# Shaping a minibinder against a NifU family FeS assembly protein

The target is a NifU family SUF system FeS assembly protein from Coriobacteriia.

Target sequence: MTGNDLYNAEFMDHVSHPDYKYEMEHPTYTHEGINPSCGDELTFSVRLADNGTIEEAAFTGHGCAISQASADIMSDLMVGRTPAEAIELCQLFGRMIRGEETDAASLEKLEDANILHDIAHMPARVKCAELAWRTLEEMLEAQGAQSSAQDGK

Starting binder: PSRVQKLRQMVYELHPEMKKNLKQFFDSLELIEKKKGPYTNEQMINFFEDLVHMVGPGIKKELEEFLKNN

Predicted structure:
Amino acid sequence: MTGNDLYNAEFMDHVSHPDYKYEMEHPTYTHEGINPSCGDELTFSVRLADNGTIEEAAFTGHGCAISQASADIMSDLMVGRTPAEAIELCQLFGRMIRGEETDAASLEKLEDANILHDIAHMPARVKCAELAWRTLEEMLEAQGAQSSAQDGK
Amino acid sequence: PSRVQKLRQMVYELHPEMKKNLKQFFDSLELIEKKKGPYTNEQMINFFEDLVHMVGPGIKKELEEFLKNN
């Protein structure tokens, strides 16, 4: 697979004109993700609504087009989701990008993130695509452990 | 010509073997520029990171000089 199919205008618009790349005011959680192989750095923030859903998602940082577009696409997908749904979507994305999930009905849940599926044929770029999704998954999973620790004080 | 068009010309002159691989990348950037206006230097620097990845590190110096001159 060449880069021709990936770097279309839809993909590049996420890179050049991201909707979700900014410093969030009053985040509930902030977590940093780093891909040392490429030097990609993302700081990801969410704010939870009173009902426990993600009401706002945003990121800052620098990196290649793939990591930047992936972060913007993920942010859009996650607004309105519960943390449990968000974790499941991060895990599904991981299976897609590694070529471990090919069922079309399952992958429909990833909506526009499916434009990244061809990265499974580019193993050197998989970590770039996963960075935002792993960062959010780690953030949300740590909050479960944090809740348990607070009970134990 | 726009900065993206000048960049495309420079990359193609230095690496004519990459024309096919970079066609969609540059076509997309030019289309977006037409719709949304010229890119900032920060946006151009992000595009340079992908060009280095696709073409190789030998183009990095020319990209840095491109931004100073354009």

All structures and binding effects described here are computed predictions, not measurements.

## Helices 3 and 4 and a neighbouring loop

The first variant changes the binder's L to P at position 22 and D to E at position 50. Compared with the start, it has a large advantage in predicted binding.

On helix 4, D50 lies against target C64 and A65 and hydrogen-bonds to the A65 backbone. E50 keeps that bond and adds a hydrogen bond to target Y7 and a salt bridge to target R125. In the loop, L22 only grazes target N4, and P22 has no steady partner. The new polar contacts plausibly help, but neither change is tested alone here. This variant becomes the running best.

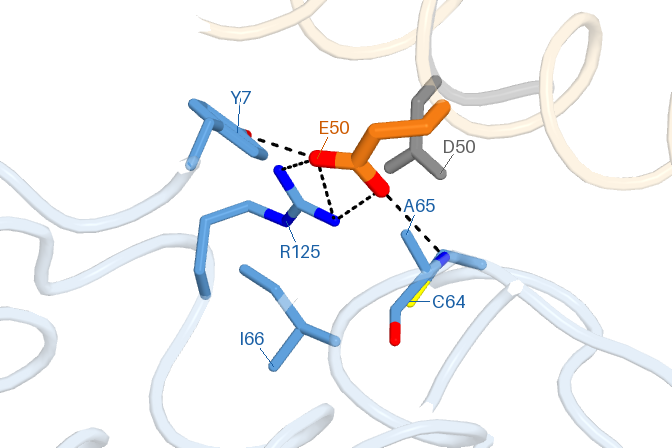
D to E at position 50, with the old side chain gray, the new one orange, and target residues including Y7, A65 and R125 blue. Each close-up shows one of several predicted models, with close polar atoms joined by dashes; the text follows the consensus of the predictions, so the two can differ.

Changing I to Y at position 32 and M to L at position 54 is predicted to render the binder far less potent. I32 nestles against target A9, M12 and D13, while M54 touches target Y7. Tyrosine may be too bulky for its site, but the variant cannot be placed reliably on the target, so the cause stays open.

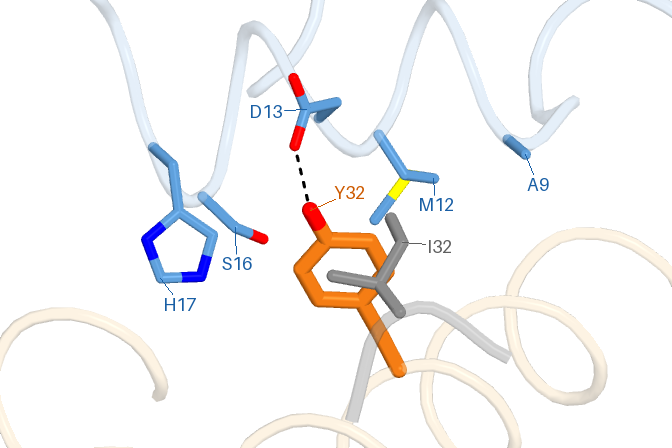
I to Y at position 32, beside target A9, M12 and D13.

Against the target, K to E at position 20 with E to N at position 49 makes for an essentially unchanged binder in the prediction. Position 20 gives up a faint touch on target G3, and N49 merely brushes target G63, whose backbone E49 hydrogen-bonds. These contacts seem to matter little, and neither change is kept.

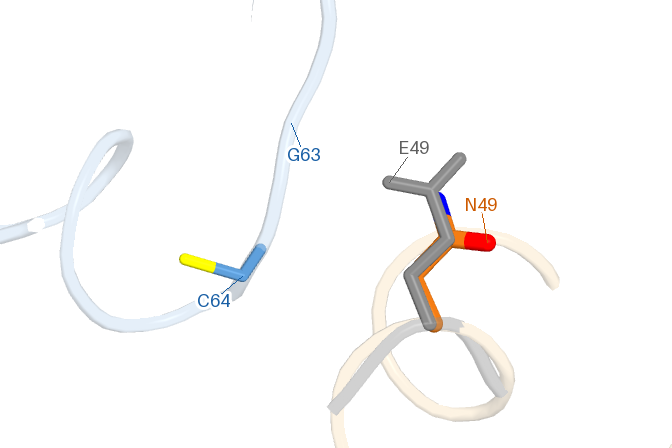
E to N at position 49, beside target G63 and C64.

When introduced together, N to W at position 21 and Q to M at position 24 have almost no effect on predicted binding. W21 gains contact with target N4. M24 still lies along target D5, Y7 and N8 but lacks glutamine's hydrogen bonds to the target backbone. Added packing may offset the lost bonds, and the running best stands.

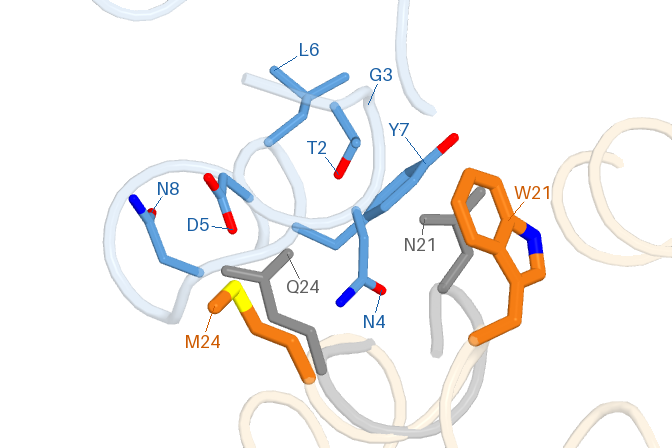
N to W at position 21 and Q to M at position 24, along target T2 through N8.

## Helix 4 around target A65

With N to P at position 46 set against the running best, the predicted advantage goes to the variant. N46 only skims target V15 and K21, whereas P46 rests on target V15 and Q68 and forms a backbone-to-backbone hydrogen bond with target A65. Binder E49 also gains a bond to the backbone of target C64. The compact, rigid ring probably seats this part of the helix more snugly, outweighing contacts lost at binder Q24 and Y39. P46 joins the running best.

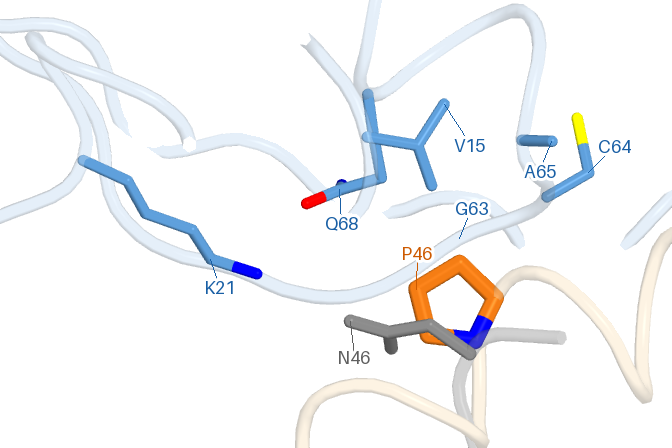
N to P at position 46, beside target V15, A65 and Q68.

Reverting E to D at position 50 leaves the binder about as potent in the prediction. In this setting, aspartate also bonds to target Y7, A65 and R125, though it misses target I66. The carboxylate therefore seems more important than side-chain length, a reason not to credit the first gain simply to longer reach. E50 stays.

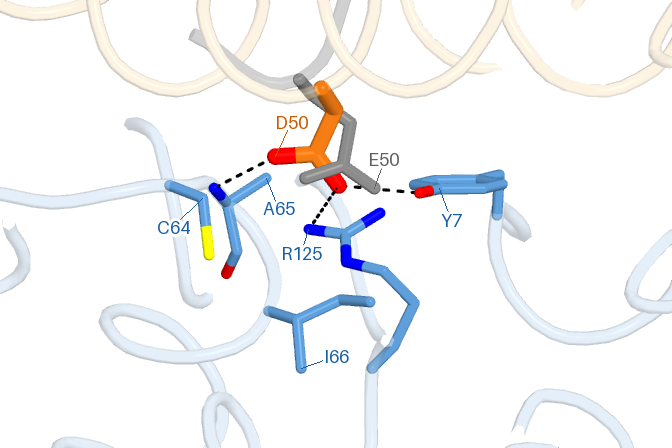
E to D at position 50, beside target Y7, A65 and R125.

K to Y at position 36 with E to N at position 49 is expected to make for a worse binder. Y36 replaces lysine's salt bridge to target D13 with a hydrogen bond. N49 bonds to the target backbone at G63 instead of C64, and binder P46 loses its bond to target A65. Since N49 is tolerated in an earlier pair, suspicion falls on the lost salt bridge, though this variant cannot isolate it.

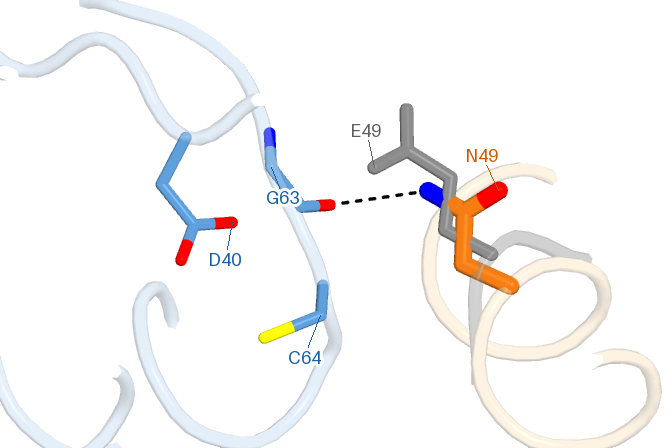
E to N at position 49, beside target D40, G63 and C64.

## Helix 3 along target Y7 to H17

When introduced into the running best, S to G at position 28 impairs predicted binding. Serine hydrogen-bonds to the backbone of target Y7 and A9, while glycine hardly reaches the target. Binder Q24 also loses its hold on target Y7 and N8. The missing hydroxyl is a likely cause, and glycine may also loosen the helix.

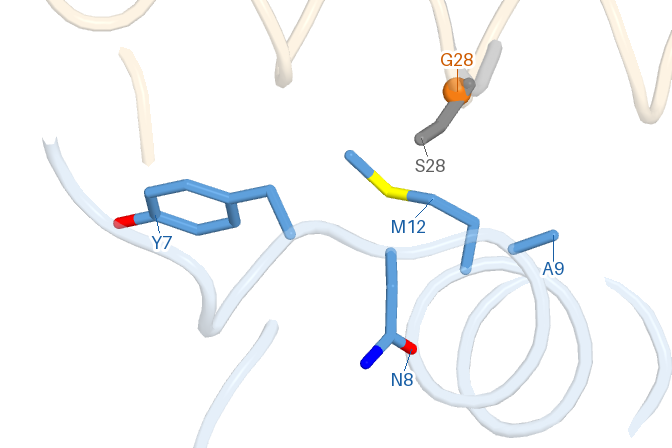
S to G at position 28, beside target Y7, N8, A9 and M12.

For R to K at position 3 with K to Y at position 36, predicted binding strongly favors the running best. R3 has no lasting target contact, while K36 pairs with target D13. The variant finds no dependable binding position, so its contacts cannot be read. Both variants containing Y36 fare poorly, which suggests that the positive charge is worth keeping.

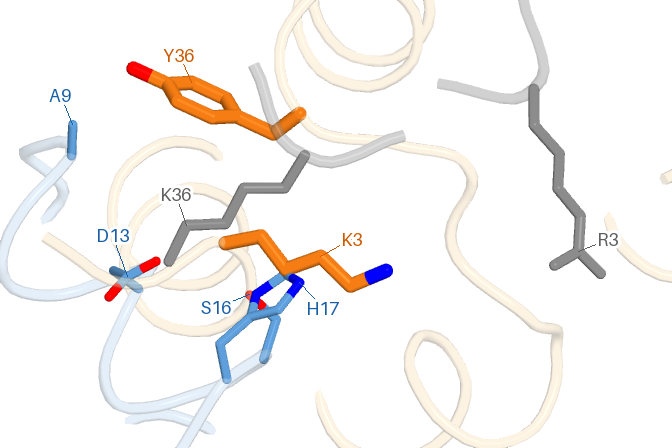
R to K at position 3 and K to Y at position 36, laid onto the earlier design's pose, with target D13 and H17.

## Helix 4 between target V15 and R125

P to F at position 46 is predicted to render the binder less potent. F46 touches target Q68 but lacks proline's contact with target V15 and its bond to target A65. Binder Q43 and F47 lose packing too. The site appears to reward a close fit over hydrophobic bulk.

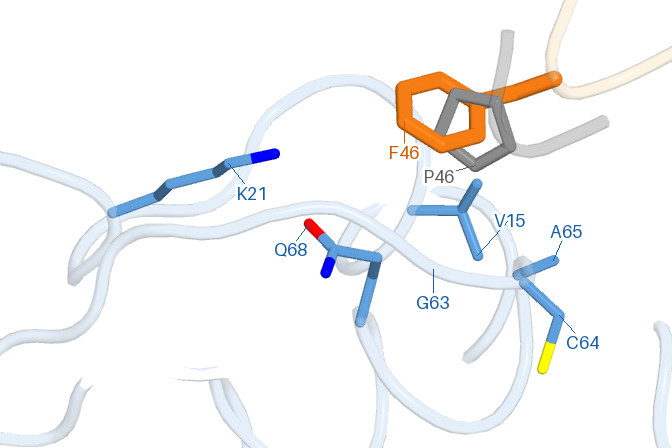
P to F at position 46, beside target V15, A65 and Q68.

Against the target, Y to A at position 39 with E to R at position 50 is computed to make for a far worse binder. No trustworthy arrangement of the complex emerges. Alanine removes a ring that leans on target S16, and arginine puts a positive charge where E50 pairs with target R125. Repulsion is plausible, though either change could contribute.

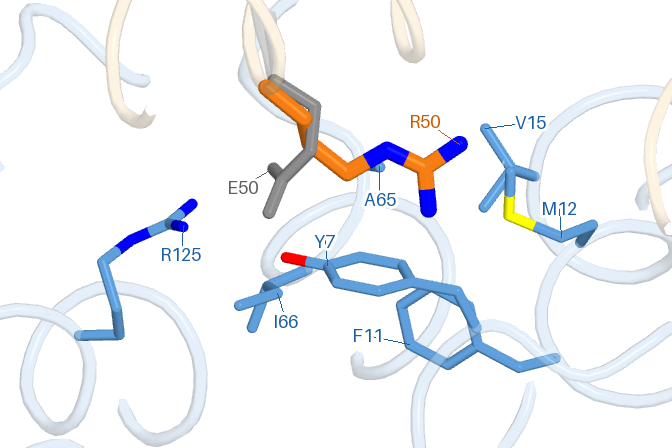
E to R at position 50, laid onto the earlier design's pose, beside target Y7, A65 and R125.

Introduced alone, E to N at position 50 greatly impairs predicted binding. N50 still touches target Y7, but the salt bridge to target R125 and the hydrogen bonds to target Y7 and A65 disappear. Asparagine is about the size of the tolerated aspartate, so the comparison points to the charged carboxylate as the feature that counts.

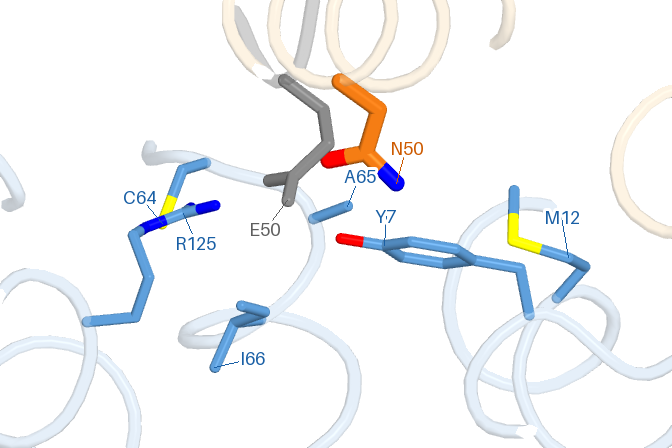
E to N at position 50, beside target Y7, A65 and R125.

## The surfaces facing target Y7, M12 and C64

With S to F at position 28 and E to D at position 49, the running best keeps a large predicted advantage. F28 covers target Y7, N8, A9 and M12 without serine's hydrogen bonds, and binder Q24 loses contact with target D5 and Y7. D49 touches target C64 but no longer bonds to its backbone. The ring may wedge apart a closely fitting region, although the paired changes share the blame.

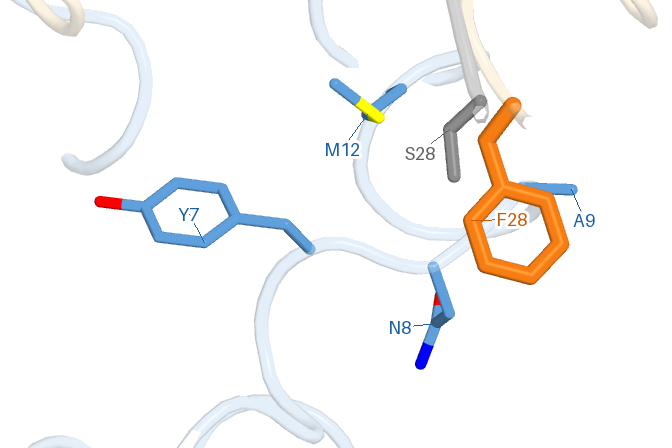
S to F at position 28, beside target Y7, N8, A9 and M12.

F to I at position 25 is expected to render the binder less potent. Both side chains meet target Y7 and M12, and binder Q24 loses only its contact with target N8, so the contacts explain little. A broad aromatic face may cover this patch better than a branched chain.

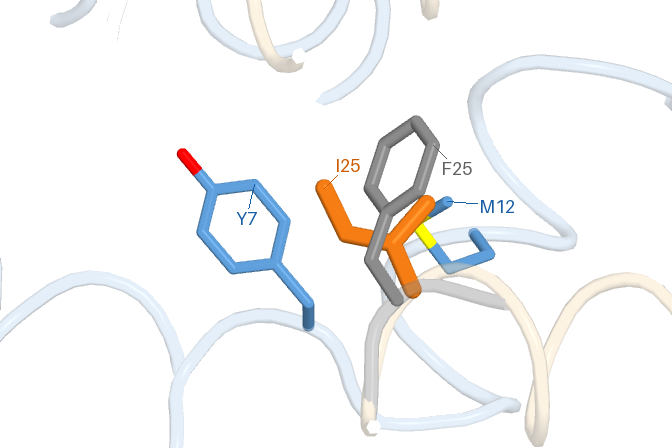
F to I at position 25, beside target Y7 and M12.

E to F at position 50 makes for a far worse binder in the prediction. The ring rests on target Y7 but cannot reproduce glutamate's hydrogen bonds or its salt bridge with target R125. Binder Q24 and M54 also lose interactions with target Y7. Nonpolar contact seems a poor substitute for this polar network.

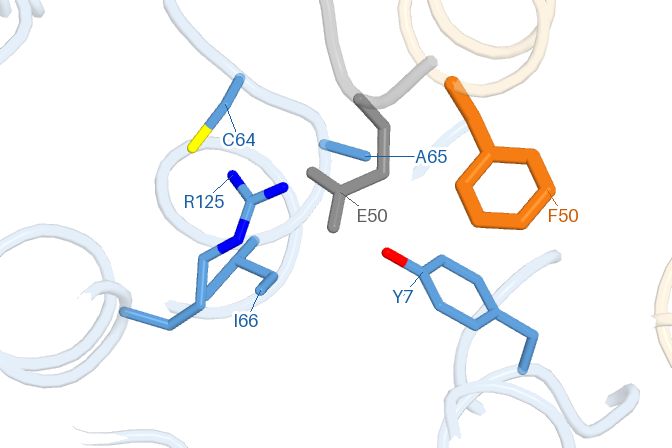
E to F at position 50, beside target Y7, A65 and R125.

When introduced into this binder, E to F at position 49 has little effect on predicted binding. F49 stays against target G63 and C64. It gives up the bond to the C64 backbone but also removes a negative charge close to target D40, and these effects may cancel. E49 is retained.

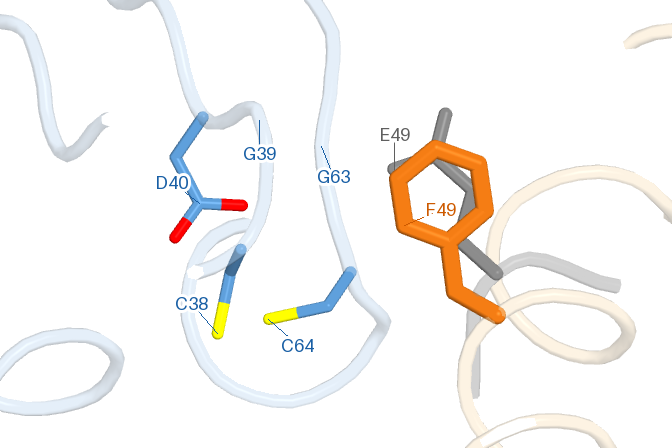
E to F at position 49, beside target D40, G63 and C64.

Comparing H to E at position 53 with the running best, the predicted advantage lies with the running best. Histidine contacts target C38 and R125, while glutamate touches only R125 and forms no salt bridge. Binder E50 also loses its bond to target A65. Another acid near binder E49 and E50 may disturb their arrangement, even with a target arginine close by.

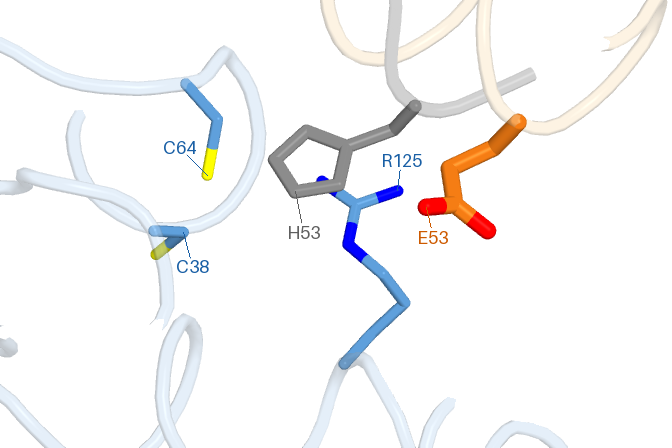
H to E at position 53, beside target C38, C64 and R125.

F to V at position 25 is predicted to render the binder less potent. Valine reaches target Y7 but not M12, and binder E50 loses its bond to target A65. New bonds from binder Q24 to the backbone of target N4 and D5 apparently do not compensate. As with isoleucine, a smaller branched chain seems to fill the space less well.

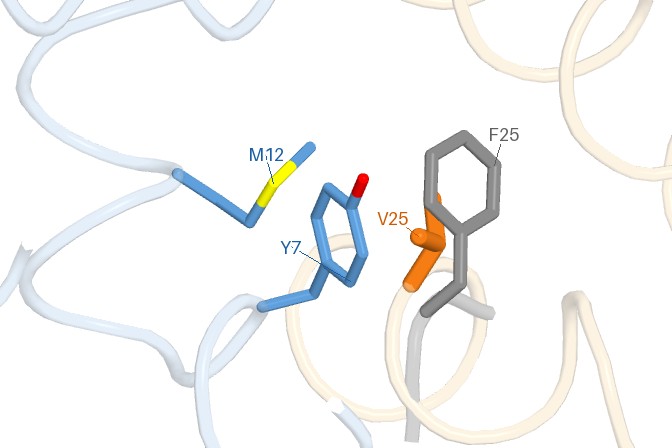
F to V at position 25, beside target Y7 and M12.

## The whole interface

The overall best design carries L to P at position 22, N to P at position 46 and D to E at position 50. It is predicted to bind far better than the start, with a well-defined modelled interface in which P22 touches target Y7.

Final binder: PSRVQKLRQMVYELHPEMKKNPKQFFDSLELIEKKKGPYTNEQMIPFFEELVHMVGPGIKKELEEFLKNN

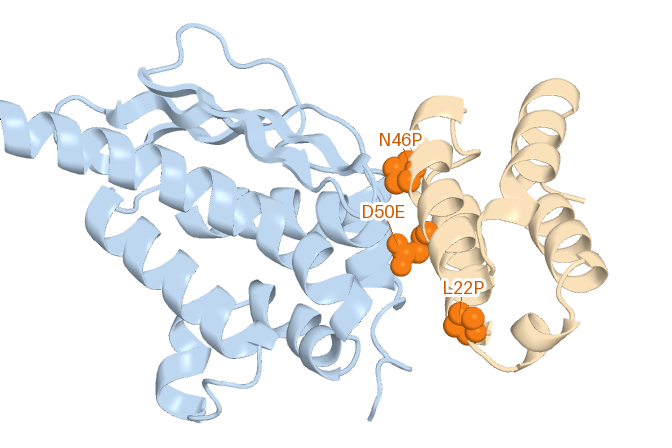
The final complex, with the target pale blue, the binder pale orange and the side chains that differ from the start as orange spheres.

The predictions favor, above all, a carboxylate at binder position 50 that links target Y7, R125 and the A65 backbone. With P46 present, either E or D serves, whereas N and F are very costly. Proline is preferred at position 46, against target V15 and Q68. Position 49 is more permissive, and histidine suits position 53 better than another acid.

On helix 3, they favor an aromatic ring at position 25 over target Y7 and M12, and a small hydrogen-bonding serine at position 28. Paired changes give less certain support for keeping isoleucine at position 32, methionine at position 54 and lysine at position 36, opposite target D13. They argue against removing or reversing the charge at position 50, shrinking position 25, stripping the hydroxyl from position 28, and placing bulky rings where serine and proline fit closely.